The target is a MarR family winged helix-turn-helix transcriptional regulator from Oscillospiraceae.

Target sequence: MADNRKKNILRYSKYIHLKIECEINTMLAGKGITAAQSHVLMYIMEHNGEPVFSTAIHHDLNISRATVSGLIKKLRAGGYLSYEGSDDDERHKKIIATEKAYTLQQDICDCLKKIETMAFRNFTDQELDEMERLQKKMIDNTI

Starting minibinder sequence: MTKAEELEEYLEENDNIEDYFLKYYDEILSLEALDRMQKAAEKKDYQAVVDIMEEYLEIMKEIQ

Here is the predicted structure of the unmutated complex.
């Protein structure tokens, strides 16, 4: 009989990821942004007000340039992002989070904290240490 | 028309996969699924986009 534990672990990882994304979408529904958009927005806001190039987003979030472009377009249309320095071509345009984006920052952080609390309910410190070590081991194997 | 042909026709008019998925399935894509679909759409492999979309919807049924 085949060992189903490895298959289950991979399947559970996918399910956990998507459930977390669903919860973010639910919690942000009244704010007019999606979980996908929030990941880009939080990345930019974590740069302490310093402008970010779209190429950095593409590399650091490991998503295609087309995906970055589409998400930036949506976030700019929503008033959450703007370009700094209007004379450069798009690959060299600097992206900065607007004041409207920073009004959402705490809501997004609160959402992520609630998800952490729920997902790790009843975990011991030893279980957290071991899970982190084992997930890093899996990451090292897939590179 | 196939689903792939319908998707292609929509994207010619409104070039946004997130809008398509929300409009026709009342669902919001994860970043990972959106990126996979976008990469496939760039290669004009609209059947691959449909396949990813159907896989995503199946998992969403199990989560909900």
């Amino acid at each position: 009989m085949a060992d189903n534990r490895k298959k289950n672990i991979l399947r559970y990882s996918k399910y956990i990821h998507l459930k977390i994304e669903c919860e973010i979408n639910t919690m942000l529904a009244g704010k007019g942004i999606t979980a996908a958009q929030s990941h880009v927005l939080m990345y930019i806001m974590e740069h302490n007000g310093e402008p970010v190039f779209s190429t950095a987003i593409h590399h650091d979030l490991n998503i295609s340039r087309a995906t970055v472009s589409g998400l930036i377009k949506k976030l700019r249309a929503g008033g959450y992002l703007s370009y700094e320095g209007s004379d450069d071509d798009e690959r060299h345009k600097k992206i900065i989070a607007t004041e409207k984006a920073y009004t959402l920052q705490q809501d997004i952080c609160d959402c992520l904290k609630k998800i952490e609390t729920m997902a790790f309910r009843n975990f011991t410190d030893q279980e957290l240490d071991e899970m982190e070590r084992l997930q890093k081991k899996m990451i090292d194997n897939t590179i | 028309m196939t689903k792939a042909e319908e998707l292609e026709e929509y994207l010619e008019e409104n070039d946004n996969i997130e809008d398509y998925f929300l409009k026709y399935y009342d669902e919001i894509l994860s970043l990972e699924a959106l990126d996979r679909m976008q990469k496939a759409a760039e290669k004009k492999d609209y059947q691959a986009v449909v396949d990813i979309m159907e896989e995503y919807l199946e998992i969403m049924k199990e989560i909900q």

All structures and binding outcomes here were predicted by computation, and none has been measured.

## Step 1: N16S + L31K

Binder N16, in a loop, only grazed target K74. L31, on helix 3, nestled against target A36, H39 and I63, and its backbone hydrogen-bonded to target E21. When N16S + L31K was introduced, the predicted complex was far weaker, so the starting design remained the current lead.

The variant could not be placed reliably on the target. Burying a charged lysine in a largely nonpolar patch is a likely cause, although N16S may have contributed.

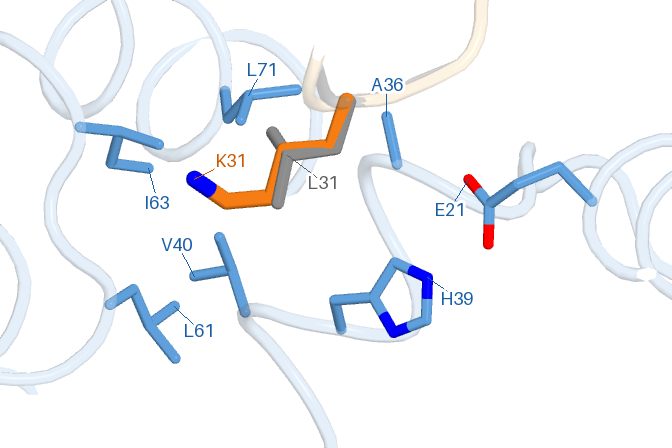
L31K laid onto the earlier pose near target E21, A36, H39 and I63, with the old side chain gray, the new one orange and target residues blue. Throughout, dashed lines are the polar contacts of just the one model drawn; the description keeps to bonds found in a majority of the models.

## Step 2: E18H

E18, on binder helix 2, lightly touched target T34, A36, Q37, L71 and K74. In predicted binding, E18H versus the current lead went to the lead.

The histidine rested against target T34, while the backbone hydrogen bond from binder L31 to target E21 disappeared. The ring may have nudged the binder out of position.

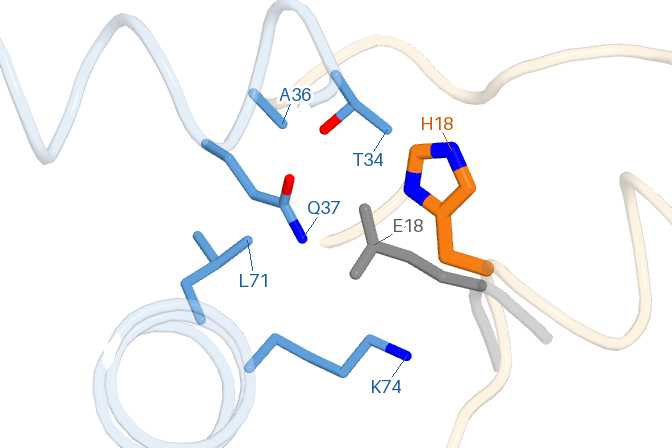
E18H beside target T34, A36, Q37, L71 and K74.

## Step 3: D35K

D35, on binder helix 3, sat against target I63 and T67 and hydrogen-bonded to target S64 and T67, including the S64 backbone. D35K seemed to diminish predicted affinity sharply.

No dependable binding pose emerged. A short carboxylate can accept hydrogen bonds from hydroxyls and backbone amides, a job that the long, positive lysine presumably could not take over.

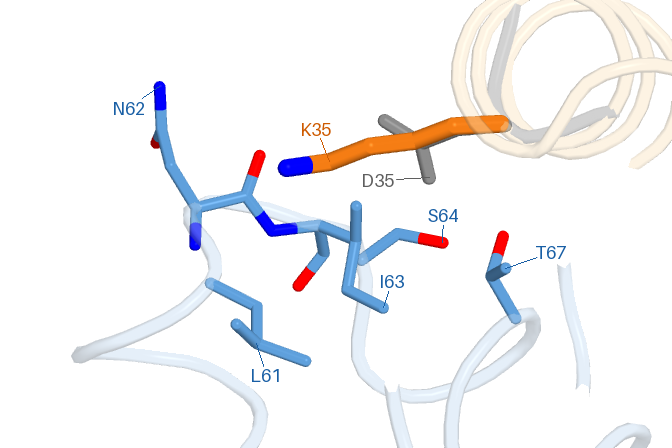
D35K laid onto the earlier pose, with target I63, S64 and T67.

## Step 4: L34T

Binder L34, also on helix 3, packed against target T67 and L71. With L34T in place, the modelled complex was weaker.

Threonine only brushed target T67, and binder R36 now lay near the like-charged target K14. The smaller, more polar side chain probably covered this surface less well than leucine.

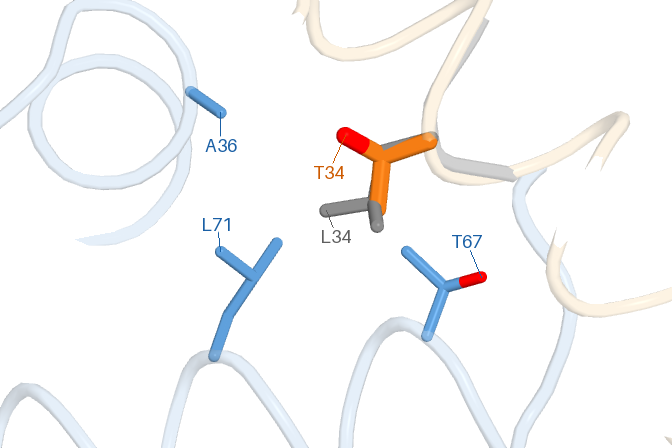
L34T with target A36, T67 and L71.

## Step 5: E8K + I28N

E8, on binder helix 1, had no consistent contact with the target, while the loop residue I28 leaned on target N25 and T34. Against the current lead, E8K + I28N had the advantage in predicted binding, and both substitutions were carried forward.

K8 likewise found no steady partner, and N28 kept the isoleucine's neighbors. New hydrogen bonds appeared elsewhere, from binder E18 to target Q37 and from the binder's L29 backbone to target N25. Asparagine may have suited these polar surroundings and let the loop settle, but this step alone could not separate the substitutions.

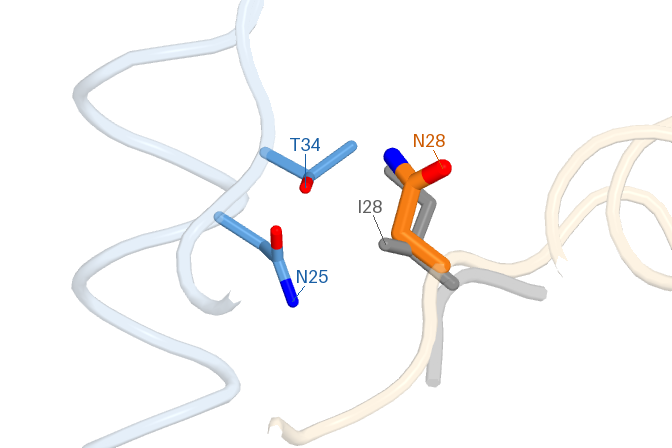
I28N next to target N25 and T34.

## Step 6: E42F + Y56L

Binder E42, on helix 3, rested on target A66, and Y56, on helix 4, just reached target L18. E42F + Y56L appeared to lower computed affinity.

F42 made no lasting contact, and L56 still only skimmed target L18. Binder E62 gained packing against target Y15, but Q38 left target A66, and the L29 and L31 backbones lost their hydrogen bonds to target N25 and E21. Such scattered changes suggest a shifted binder, which either substitution could have caused.

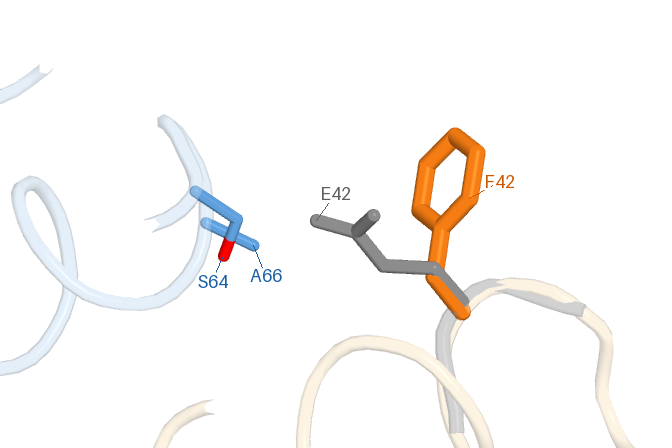
E42F with target S64 and A66.

## Step 7: L34F + I63M

Binder L34 lay against target T67 and L71. The binder's own I63, on helix 4, packed against target L18 and K19, with a backbone hydrogen bond to the latter. When L34F + I63M was introduced, the predicted complex was much weaker.

There was no trustworthy pose from which to read contacts. Phenylalanine may have been too bulky for the leucine's space, though the flexible methionine could also have been responsible.

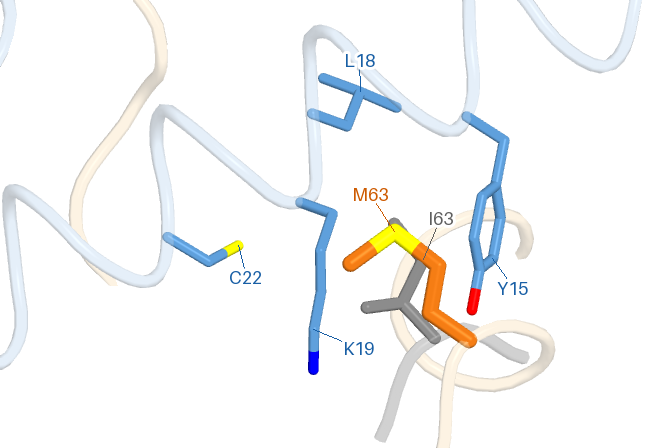
Binder I63M with target Y15, L18, K19 and C22.

## Step 8: L31A + E32Q

On binder helix 3, L31 occupied the patch formed by target A36, H39 and I63, while E32 made glancing contact with target H17. L31A + E32Q versus the current lead favored the lead by a wide predicted margin.

This variant also lacked a convincing pose. Alanine would leave much of the patch uncovered. Together with step 1, that suggests position 31 needs nonpolar bulk, although it was never changed alone.

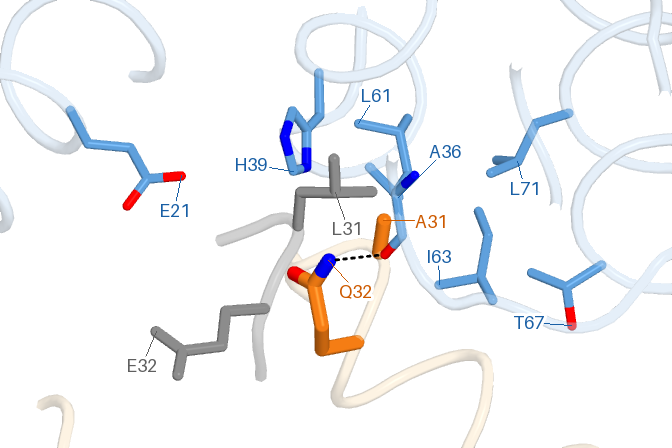
L31A + E32Q with target E21, A36, H39 and I63.

## Step 9: N28I

Binder N28 sat against target N25 and T34, and this substitution restored the original isoleucine while keeping K8. N28I seemed to reduce predicted affinity.

Isoleucine touched the same residues, but the hydrogen bonds from binder E18 to target Q37 and from the L29 backbone to target N25 vanished. This points to N28 as the source of the gain in step 5, probably through the way it positioned other binder residues.

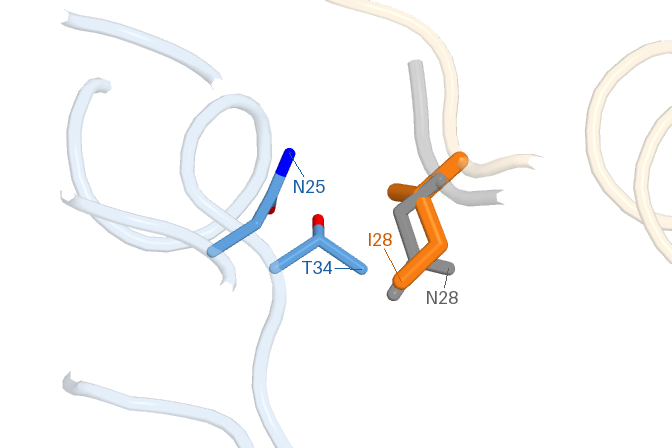
N28I next to target N25 and T34.

## Step 10: I63S

Binder I63, near the end of the chain, contacted target L18 and K19. Once I63S was introduced, the modelled complex was far weaker.

Serine had no stable contact with the target. Binder E32 gained packing against target H17, but hydrogen bonds from binder E18, L31 and E62 to target Q37, E21 and Y15, respectively, were lost. Isoleucine's nonpolar bulk likely pinned down helix 4 and steadied the wider interface.

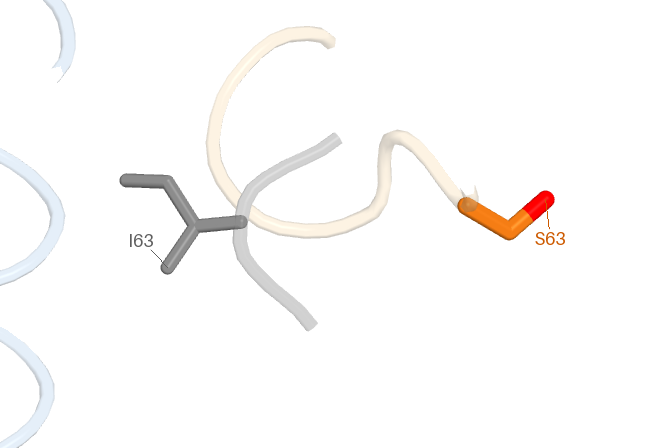
Binder I63S, with the earlier binder laid onto the variant's pose.

## Step 11: L34F + Q38H

On binder helix 3, L34 touched target T67 and L71, and Q38, a turn along, touched target A66 and T67. Set against L34F + Q38H, the current lead held a large advantage in predicted binding.

The variant's placement was too uncertain to interpret. Both variants containing L34F had fared badly, which fits crowding at position 34, but each carried another substitution that could share the blame.

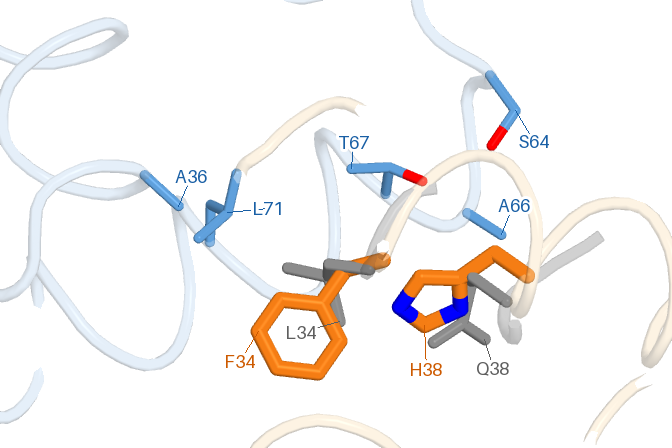
L34F + Q38H with target A36, S64, A66, T67 and L71.

## Step 12: Q38N

Binder Q38 packed against target A66 and T67, and asparagine offered the same amide on a shorter side chain. Q38N seemed to enhance predicted affinity, and the variant became the current lead.

N38 traded that packing for a hydrogen bond to target T67. The shorter reach probably lined the amide up with the threonine hydroxyl.

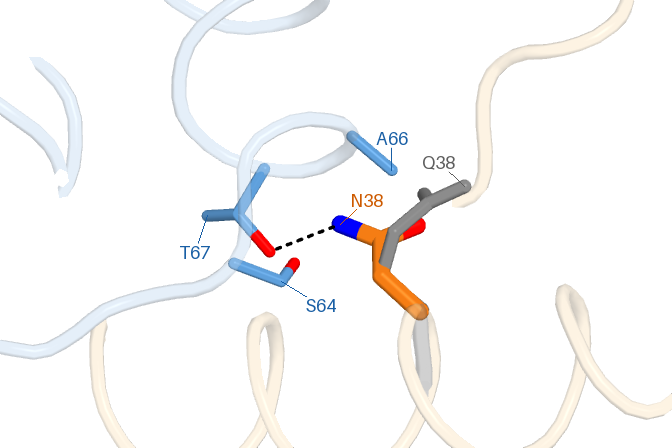
Q38N with target S64, A66 and T67.

## Step 13: E18S + D35M

Binder E18 now hydrogen-bonded to target T34 and Q37, while D35 did so to target S64 and T67. When E18S + D35M was introduced, the computed complex was far weaker.

No reliable pose was found. Serine may have been too short to replace glutamate, and methionine lacks aspartate's carboxylate. The result agrees with step 3 on the value of D35, without showing how much each loss mattered.

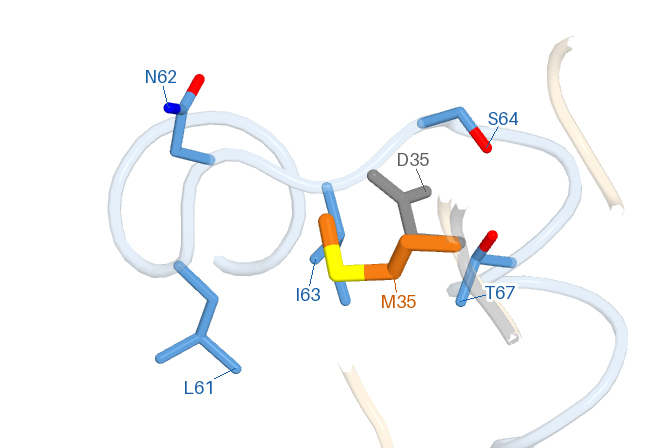
D35M laid onto the earlier pose, with target I63, S64 and T67.

## Step 14: I59M + M60I

On binder helix 4, I59 lay against target K14 and L18, and M60 against target C22. In predicted binding, I59M + M60I versus the current lead went to the variant, and both substitutions were kept.

M59 retained its predecessor's partners, while I60 reached target L18 as well as C22. Binder N16 also settled against target K74. Swapping the flexible and branched side chains may have improved the nonpolar fit around target L18, though neither substitution can be credited alone.

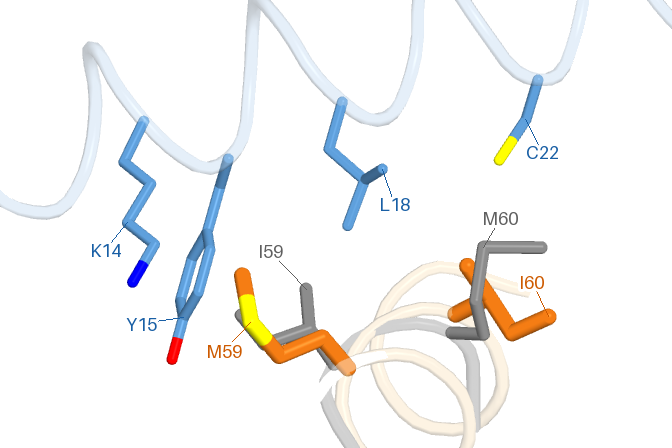
I59M + M60I with target K14, Y15, L18 and C22.

## Step 15: L22E + M59I

L22, on binder helix 2, had no regular target partner, and M59 touched target K14 and L18. L22E + M59I appeared to diminish modelled affinity.

E22 made no steady contact either, and I59 touched only target L18. Binder I60 lost its packing on that leucine, and the L29 backbone lost its hydrogen bond to target N25. Methionine may fit better beside I60, but the new charge at position 22 could also have disturbed the binder's fold.

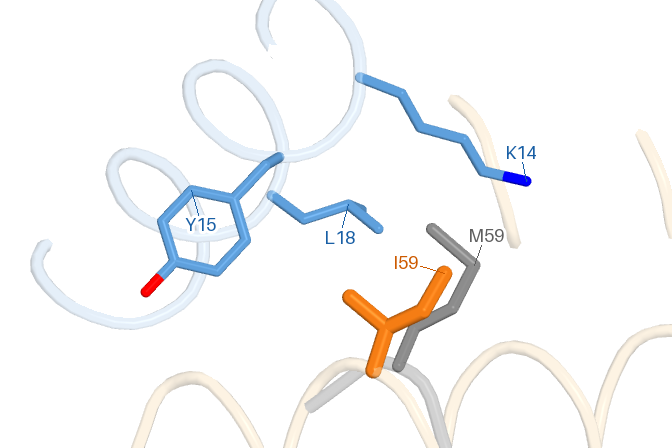
M59I with target K14, Y15 and L18.

## Step 16: N16M + E42Y

The binder's loop residue N16 rested on target K74, while E42, on helix 3, now only grazed target A66. With N16M + E42Y introduced, the predicted complex was much weaker, and the current lead stood.

Without a credible pose, contacts could not explain the result. An aromatic residue at position 42 had also featured in step 6, so a ring may be unwelcome there, but neither step isolated it.

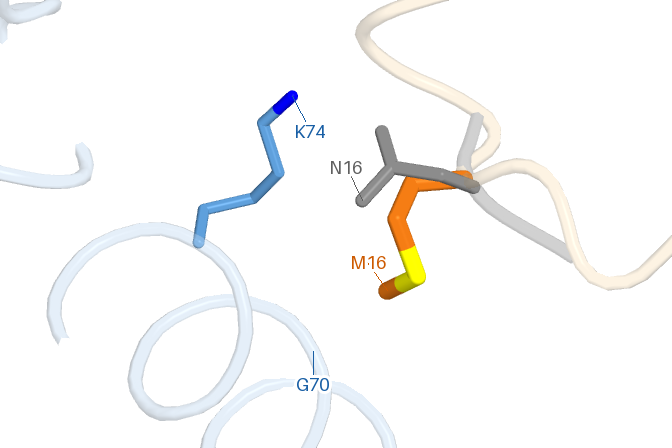
N16M laid onto the earlier pose, with target G70 and K74.

## The final design

The best design came from step 14 and carried E8K + I28N + Q38N + I59M + M60I. It was predicted to bind far better than the starting design, with a confidently modelled interface.

Final sequence: MTKAEELKEYLEENDNIEDYFLKYYDENLSLEALDRMNKAAEKKDYQAVVDIMEEYLEMIKEIQ

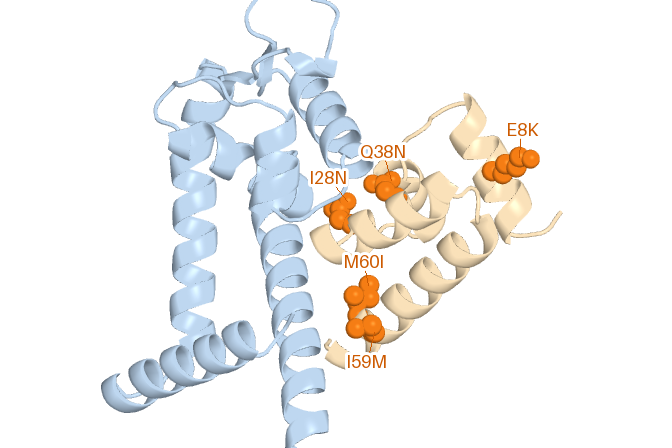
The whole final complex, with the target pale blue, the binder pale orange and side chains that differ from the start as orange spheres.

## What this target wants from a binder

The predictions favor a helix 3 that combines nonpolar packing with short polar side chains. Leucine suits binder position 31, against target A36, H39 and I63, and position 34, against target T67 and L71. Beside them, binder D35 hydrogen-bonds to target S64 and T67, and binder N38 to target T67.

On helix 4, they favor nonpolar M59, I60 and I63 around target L18, flanked by a salt bridge from binder E55 to target K14. Helix 2 and the following loop supply polar partners: E18 for target T34 and Q37, D19 for a salt bridge to target K74, and N28 beside target N25. Neither salt bridge was tested by substitution.

The clearest things to avoid are lysine at binder position 35 and serine at 63, followed by threonine at 34, histidine at 18 and isoleucine at 28. Paired substitutions also argue, less firmly, against a charged or tiny residue at 31 and aromatic rings at 34 or 42.